Client: My target is a LysR family transcriptional regulator from Streptococcus parasuis, possibly just one domain of it: MLQLQQLEQLIAFADQGTLSKAAEVLLISQPSLTRNMQSLEDDLGVQLFQRSKNKLILTETGKYTVQQARNGNLATHSRQSDKDKVHCSKRLGRL

My starting design is this antibody Fv: VH: EVQLVESGGGLVQPGGSLRLSCAASGFDFDDYGMNWVRQAPGKGLEWVGFIRTKALDYTTEYSTSVKGRFTISRDNSKNTLYLQMNSLRAEDTAVYYCARNDGKHGKMFWGQGTLVTVSS VL: DIQMTQSPSSLSASVGDRVTITCRASSSVFELHWYQQKPGKAPKLLIYDISKLESGVPSRFSGSGSGTDYTLTISSLQPEDFATYYCQQVSLRLITFGQGTKLEIK

Predicted complex (target, then binder):
């Protein structure tokens, strides 16, 4: 089951642009934020982040996941059956 | 060497106001979020609140016990953290510490504290 | 609000003893830190992020736990370890300390 707090951390990264700023907003350490975001990727079975010129940015899946998290579409969604990754949740968000 | 020196503590009557200061030296004050933590005599530690850096517009967080009565601010040009305390109560009697928050390592550095006594 | 409950509230022990102090959260936490405080002094960080030892802290100190249950262990108590110990949790935008455990010489 996805935890609301993991999604809140992802949203904070999207809002702030860096792990350092997001960690400060949330009052947690940057290593803790990094660990929690890696755990979120593992839980969803997808890659939410990528490196671009020494900068961490969201993937297209990451951007979509943020959009769905802001709308509450993922808050209590569990990983079930063939859902070891962020599944077509983006598309299924209309279902 | 990193130093945090609190000042401004003293005796104040219930309902009164007091402003604490924390002078920072030995590090780049602008780069760090800052905490206030208090400890009533013979009691445990209680987090009071936090203020973020200029990059995050100095936004603040407060414990529920002080929200609405206490205000944290900072003046980076003076390397000084402030705690404005209003509507003071007897249960606010404590040693007040400022603490630097190091987000890279999850590590806090504490000052030596200043005593506030709220009593008739 | 997350409540942090330490057990025991106080403990008497002898030099050389193995000592365990527990901290229970009312819900899962993101970070947990342990501090030592001696009378008249500011708190000192011992363990950060559950199990990571602060620089200069003796290896007889260790931390463990997950979810809501966390433990500070001193493997062989030394005279300088008699103090009060606090756990600290971080949840998003909120910090809470345990009420403390006073460790006294027997």
């Amino acid at each position: 089951m996805l935890q609301l707090q993991q999604l809140e951390q992802l949203i904070a990264f999207a809002d702030q642009g860096t792990l350092s700023k997001a960690a400060e907003v949330l009052l947690i350490s940057q290593p803790s934020l990094t660990r929690n975001m890696q755990s979120l990727e593992d839980d969803l079975g997808v890659q939410l982040f990528q490196r671009s010129k020494n900068k961490l940015i969201l993937t297209e899946t990451g951007k979509y996941t943020v959009q769905q998290a802001r709308n509450g579409n993922l808050a209590t969604h569990s990983r079930q059956s063939d859902k070891d990754k962020v599944h077509c949740s983006k598309r299924l968000g209309r279902l | 060497e990193v130093q945090l020196v609190e000042s401004g503590g003293g005796l104040v009557q219930p309902g009164g106001s007091l402003r604490l200061s924390c002078a920072a030296s030995g590090f780049d004050f602008d780069d760090y979020g800052m905490n206030w933590v208090r400890q009533a005599p013979g009691k445990g530690l209680e987090w009071v609140g936090f203020i973020r850096t200029k990059a995050l517009d100095y936004t603040t967080e407060y414990s529920t016990s002080v929200k609405g009565r206490f205000t944290i601010s900072r003046d980076n040009s003076k390397n000084t953290l402030y705690l404005q305390m209003n509507s003071l109560r007897a249960e606010d009697t404590a040693v007040y510490y400022c603490a630097r928050n190091d987000g890279k390592h999850g590590k806090m550095f504490w000052g030596q504290g200043t005593l506030v006594t709220v009593s008739s | 609000d997350i409540q942090m409950t330490q057990s025991p509230s106080s403990l008497s022990a002898s030099v050389g003893d193995r000592v365990t102090i527990t901290c229970r959260a009312s819900s899962s936490v993101f970070e947990l830190h342990w501090y030592q405080q001696k009378p008249g002094k500011a708190p000192k960080l011992l363990i950060y992020d559950i199990s990571k030892l602060e620089s200069g802290v003796p290896s007889r100190f260790s931390g463990s736990g997950s979810g809501t249950d966390y433990t500070l262990t001193i493997s062989s108590l030394q005279p300088e370890d008699f103090a009060t110990y606090y756990c600290q949790q971080v949840s998003l935008r909120l910090i809470t300390f345990g009420q403390g455990t006073k460790l006294e010489i027997k």

How does it sit?

Consultant: Every structure and binding effect here is computed, not measured. Numbering is sequential along each chain; H: and L: mark the antibody's heavy and light chains, and unprefixed residues are the target's.

The Fv surrounds a short target loop, L27, I28 and S29, and the neighboring helices. CDR-H2 meets E24 and V25, while H:W47, H:F50 and H:E61 gather around L27. In CDR-H3, H:G103 forms a backbone hydrogen bond with Q30. CDR-L3 covers Q5, E8, Q9, L26 and I28, CDR-L1 reaches from Q5 to S32, and CDR-L2 faces R35.

Client: What happens with H:R52->S, in CDR-H2?

Consultant: It ranks far lower, and no reliable bound arrangement emerges. The arginine lies against E24 and V25 and hydrogen-bonds to their backbone. Serine is probably too short to do either at this helix end.

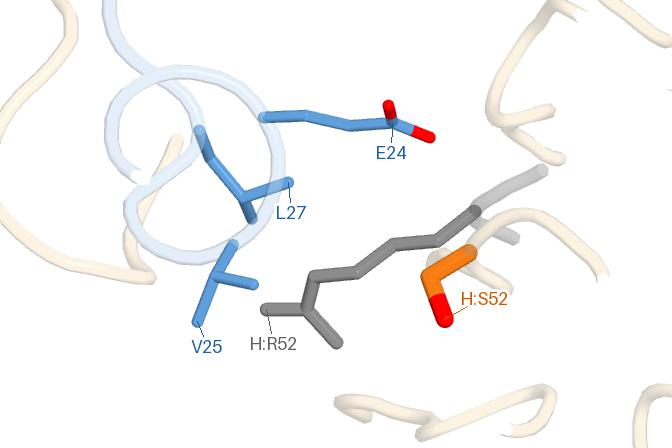
H:R52->S near target E24, V25 and L27, with the old side chain gray, the new one orange and target residues blue. Dashes in these pictures mark polar contacts in a single prediction; the text counts only contacts that most of the models share.

Client: And H:L56->I, in the same loop?

Consultant: The modelled interaction gets stronger. Leucine touches E24 and V25; isoleucine keeps both and adds K21. Branching closer to the backbone may fit this helix face better. The gain comes despite losing the H:W47 contact with L27 and the H:G103 bond to Q30, and an unfavorable approach of L:K52 to R35 also disappears. This becomes the working design.

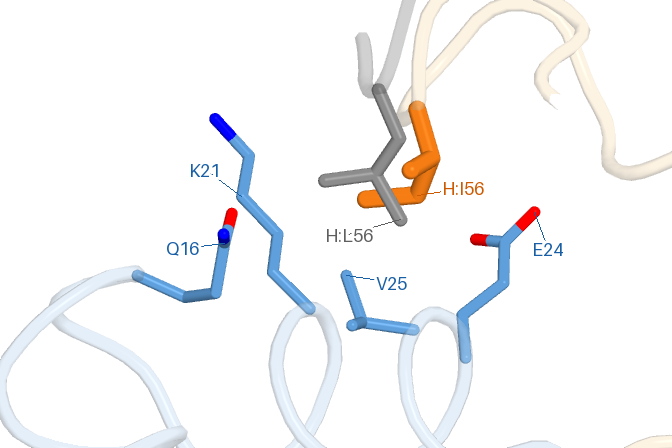
H:L56->I with target Q16, K21, E24 and V25.

Client: What about L:R93->S, in CDR-L3?

Consultant: That is predicted to impair binding, so arginine stays. It forms a salt bridge with E8, rests against L26 and shares a backbone hydrogen bond with that residue. Serine lacks both the charge and the reach, though the variant's placement is too uncertain to say which contacts survive.

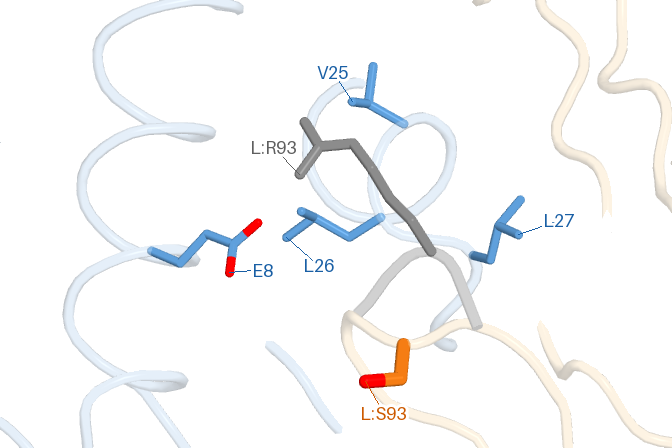
L:R93->S laid onto the earlier design's pose, with target E8, V25, L26 and L27.

Client: How does L:V90->N, also in CDR-L3, fare?

Consultant: It ranks higher and joins the working design. Valine makes a nonpolar contact with I28, whereas asparagine hydrogen-bonds to the backbone of L27. Loops often leave backbone groups without partners, which may be why an amide suits this spot. H:W47 also regains L27, while L:E31 sits less closely against S32.

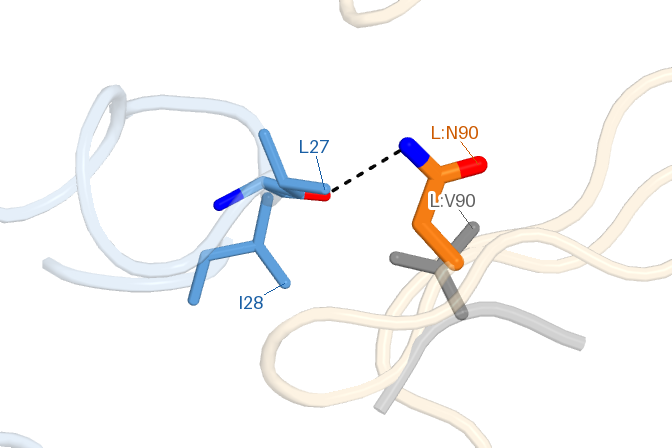
L:V90->N with target L27 and I28.

Client: With that asparagine in place, what does L:R93->S do?

Consultant: The modelled interaction gets much weaker, and the mutation is set aside. Serine keeps the backbone bond with L26 and adds a hydrogen bond to the V25 backbone, but loses the E8 salt bridge and the side-chain contact with L26. H:W47 and H:E61 also leave L27, and L:F30 leaves I28. Apparently a small polar group cannot replace the long side chain.

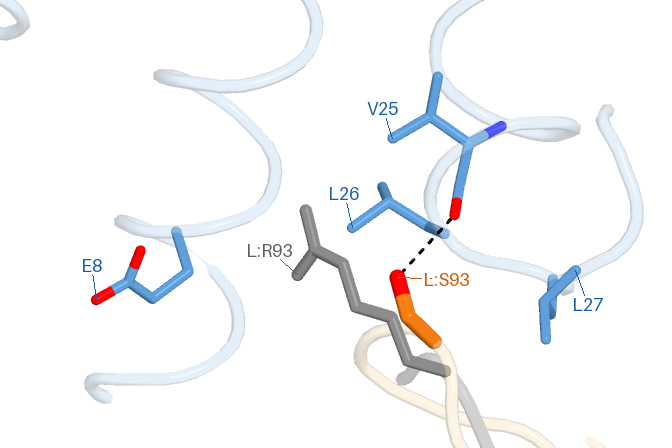
L:R93->S with target E8, V25, L26 and L27.

Client: What does the trial of L:F30->S, in CDR-L1, show?

Consultant: It ranks about the same, so phenylalanine remains. In the working design, the ring touches Q5, Q9, I28 and N36, and its backbone bonds to S32 and R35. Serine keeps I28 and the R35 bond, and hydrogen-bonds to Q9 and N36. Nearby contacts shuffle, with L:L92 losing Q9 and L26. Bonds to these target amides may offset the lost ring surface.

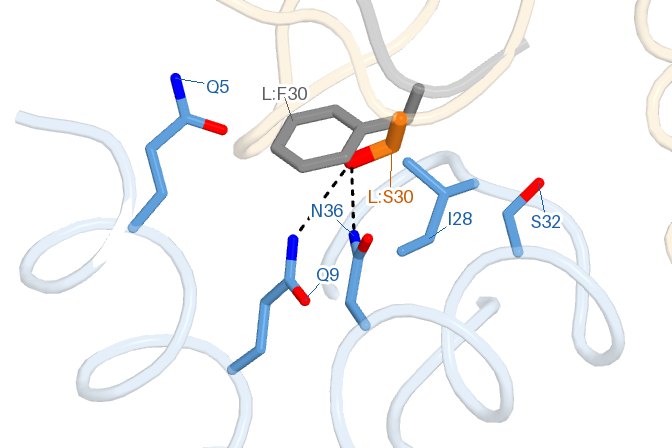
L:F30->S with target Q5, Q9, I28, S32 and N36.

Client: And L:S28->M, nearby in CDR-L1?

Consultant: It ranks lower and is dropped. Serine has no consistent contact with the target. Methionine reaches Q3, but L:F30 loses I28, so a new contact at the edge may come at the expense of a more central one.

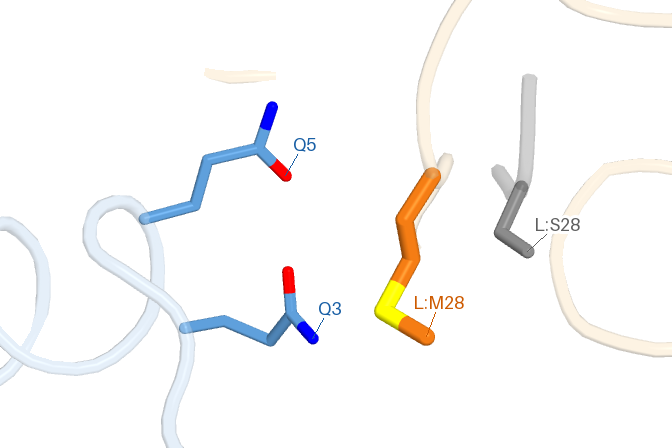
L:S28->M with target Q3 and Q5.

Client: What about L:S91->D, in CDR-L3?

Consultant: It is predicted to impair binding severely, leaving no dependable model of the complex. Serine only grazes L26, L27 and I28. All three are hydrophobic, so aspartate would probably bring a charge into a place with nothing to balance it.

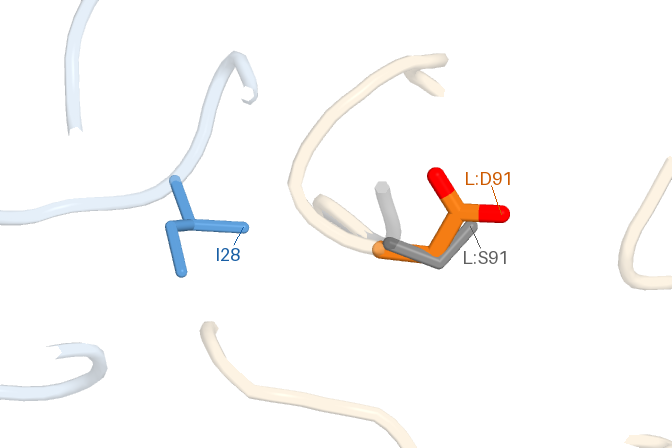
L:S91->D laid onto the earlier design's pose, with target I28.

Client: How does L:E31->N, in CDR-L1, come out?

Consultant: Far lower in rank, with no trustworthy placement on the target. Glutamate lies along I28 and S29 and hydrogen-bonds to the S29 backbone and the hydroxyls of S29 and S32. Asparagine is polar too, but shorter and neutral, and likely cannot reproduce that network.

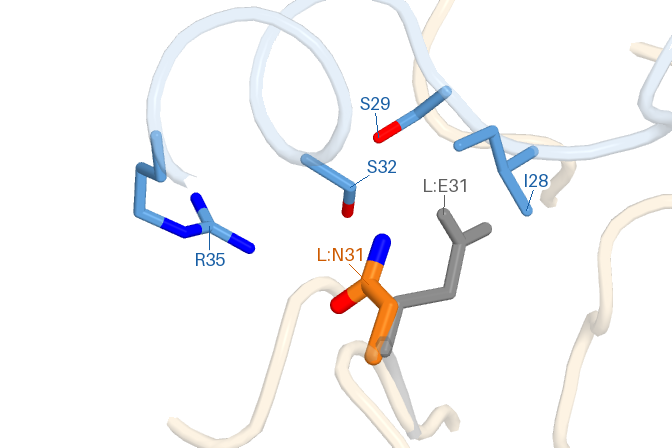
L:E31->N laid onto the earlier design's pose, with target I28, S29, S32 and R35.

Client: And L:F30->E?

Consultant: The modelled interaction gets weaker, so phenylalanine stays. Glutamate makes just a hydrogen bond to N36, giving up Q5, Q9, I28 and the backbone bonds to S32 and R35. Since serine is tolerated, losing the ring cannot be the whole explanation; a charge beside L:E31 may be unwelcome.

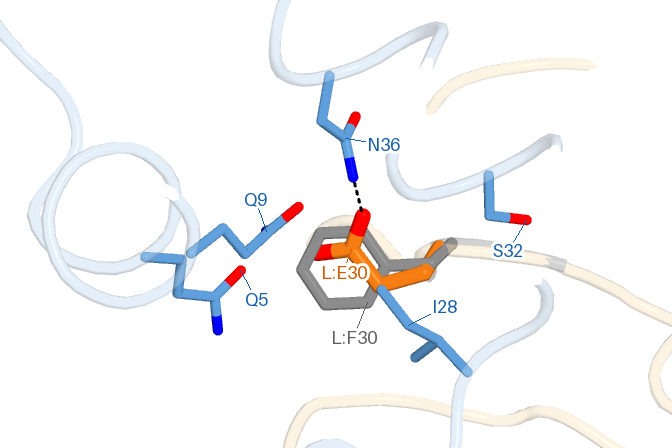
L:F30->E with target Q5, Q9, I28, S32 and N36.

Client: What happens with L:D49->K, in CDR-L2?

Consultant: It ranks far lower, and the complex cannot be modelled with confidence. Aspartate forms a salt bridge with R35. Lysine removes that pairing and would presumably set one positive charge against another.

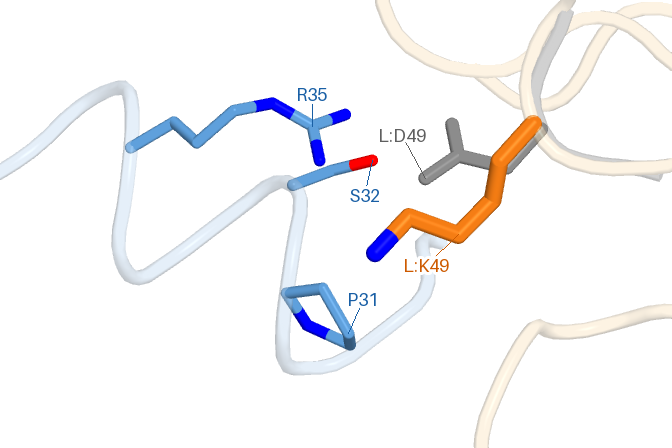
L:D49->K laid onto the earlier design's pose, with target P31, S32 and R35.

Client: What about H:F50->P, in CDR-H2?

Consultant: Predicted binding is essentially unchanged, and the working design keeps phenylalanine. Proline still touches L27, although H:E61 loses L27, L:F30 loses I28 and L:E31 sits less closely against S29. A nonpolar surface for the target leucine seems sufficient, aromatic or not.

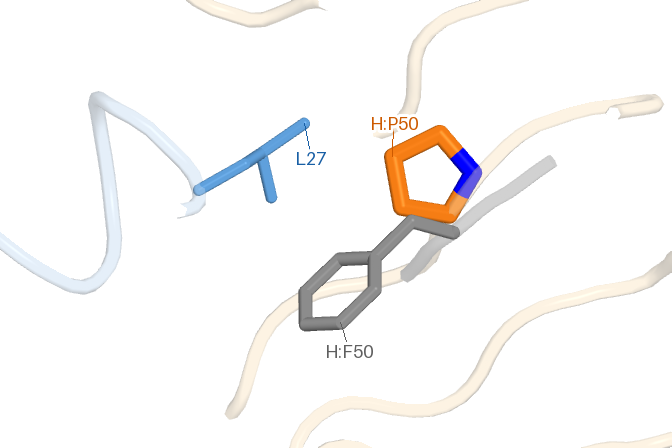
H:F50->P with target L27.

Client: And L:L92->Y, in CDR-L3?

Consultant: That is predicted to impair binding and is not kept. Leucine nestles among Q5, E8, Q9, L26 and I28, while tyrosine touches only E8. Next door, L:R93 loses its salt bridge and its side-chain contact with L26. The large, rigid ring probably fits poorly between the target's first helix and its loop.

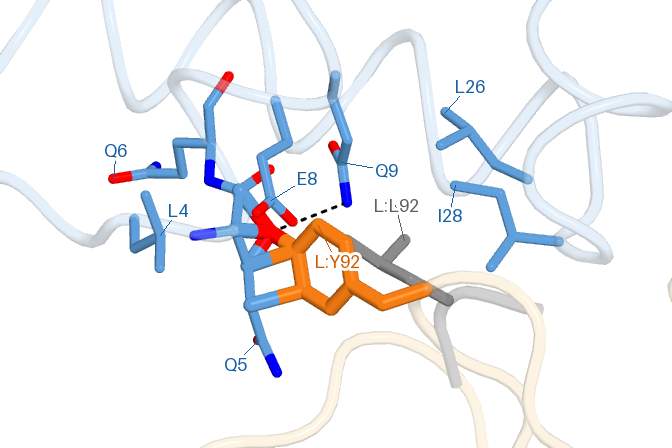
L:L92->Y with target Q5, E8, Q9, L26 and I28 among the residues drawn.

Client: How does H:H105->T, in CDR-H3, fare?

Consultant: The modelled interaction gets stronger, and threonine enters the working design. Both histidine and threonine merely brush S29. L:E31 regains its close contact with S32, perhaps helped by the smaller side chain, but the contacts do not really explain the gain.

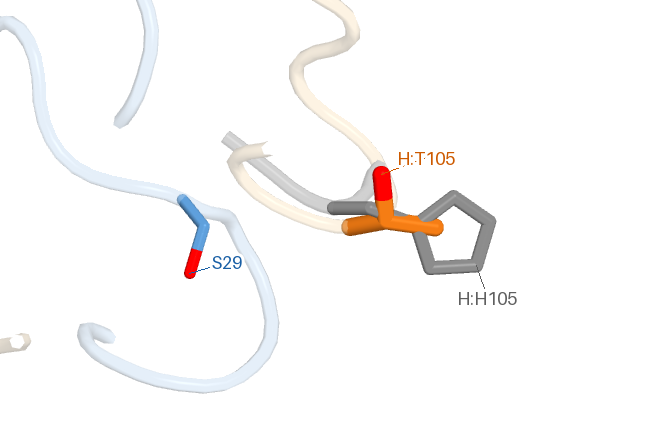
H:H105->T with target S29.

Client: What does L:R93->Y do?

Consultant: The ranking holds about level, so arginine stays. In the current working design, arginine touches L26 and bonds to its backbone, but no longer forms the E8 salt bridge. Tyrosine keeps both L26 interactions and adds V25, while L:L92 gains I28 and L:E31 loses it. Taken with the serine trials, this suggests that bulk against L26 matters more than positive charge.

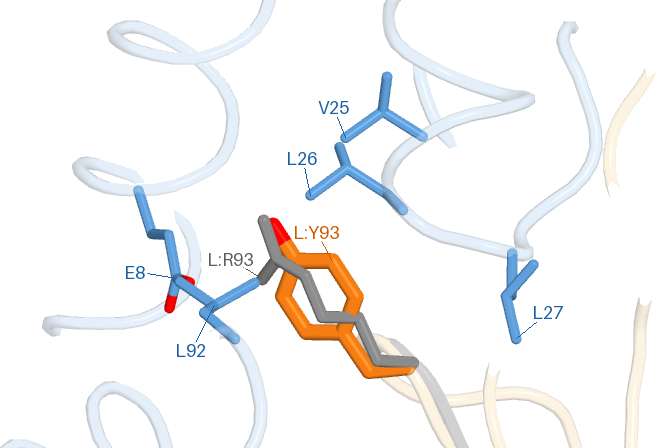
L:R93->Y with the old binder laid onto the new pose, near target E8, V25, L26 and L27.

Client: And L:E31->L?

Consultant: It is predicted to impair binding greatly, so glutamate remains. Leucine still touches I28 and S29, but loses S32 and cannot make the hydrogen bonds to S29. The L:F30 backbone bond to R35 goes too. With asparagine also faring badly, the position seems to need glutamate's combination of reach and charged hydrogen-bond acceptors.

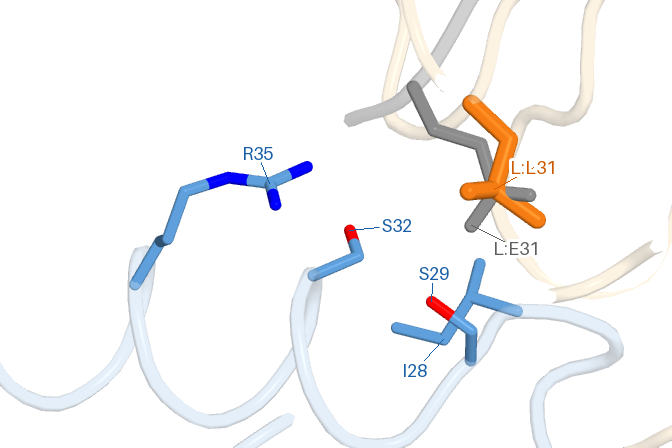
L:E31->L with target I28, S29, S32 and R35.

Client: What about H:F50->W?

Consultant: It ranks lower and is left out. Tryptophan touches L27 as phenylalanine does, and H:R52 gains contact there too. However, L:E31 draws back from I28 and S29, and L:F30 loses its backbone bond to S32. The larger ring may shift the target loop, though proline loses some similar contacts without penalty, so the cause is uncertain.

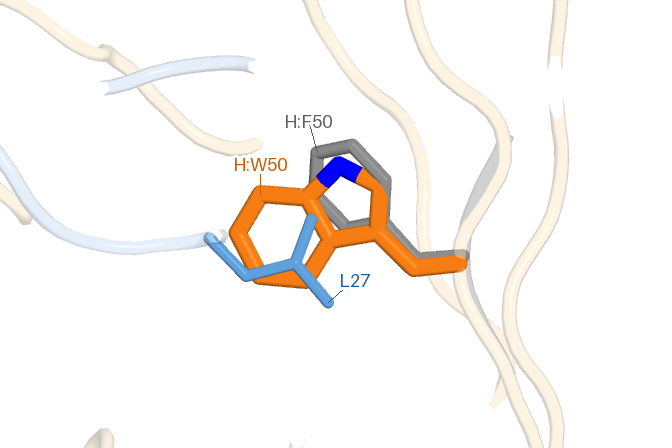
H:F50->W with target L27.

Client: And H:F50->Y?

Consultant: The modelled interaction is about as strong as before, and phenylalanine is retained. Tyrosine makes the same L27 contact, and its hydroxyl finds no new partner on the target.

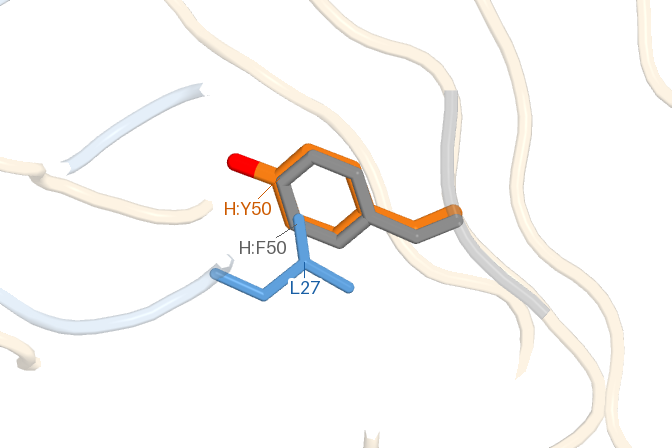
H:F50->Y with target L27.

Client: Which design is best overall?

Consultant: The one carrying H:L56->I + L:V90->N + H:H105->T. It ranks far higher than the start, and its interface is predicted with confidence. Its sequence is: VH: EVQLVESGGGLVQPGGSLRLSCAASGFDFDDYGMNWVRQAPGKGLEWVGFIRTKAIDYTTEYSTSVKGRFTISRDNSKNTLYLQMNSLRAEDTAVYYCARNDGKTGKMFWGQGTLVTVSS VL: DIQMTQSPSSLSASVGDRVTITCRASSSVFELHWYQQKPGKAPKLLIYDISKLESGVPSRFSGSGSGTDYTLTISSLQPEDFATYYCQQNSLRLITFGQGTKLEIK

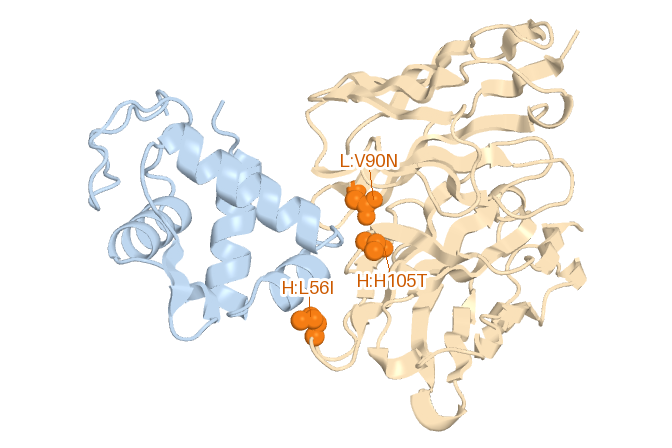
The whole final complex, with the target pale blue, the binder pale orange and side chains that differ from the start as orange spheres.

Client: So what does this target want from a binder?

Consultant: The predictions favor a close fit along E24 to S29, supported by polar partners on either side. Arginine at H:52 bonds to the backbone of E24 and V25, with isoleucine at H:56 covering the adjoining helix. Asparagine at L:90 bonds to the L27 backbone, glutamate at L:31 engages S29, and aspartate at L:49 pairs with R35. Leucine suits L:92, while L:93 appears to need a large side chain against L26, either arginine or tyrosine. Threonine is preferred to histidine at H:105, for unclear reasons.

There is latitude at L:30, where phenylalanine and serine are comparable, and at H:50, where phenylalanine, tyrosine and proline are. The predictions disfavor serine at H:52 or L:93, asparagine or leucine at L:31, acidic residues at L:30 or L:91, and a positive charge facing R35. They also argue against extra bulk in the form of tryptophan at H:50, tyrosine at L:92 or methionine at L:28.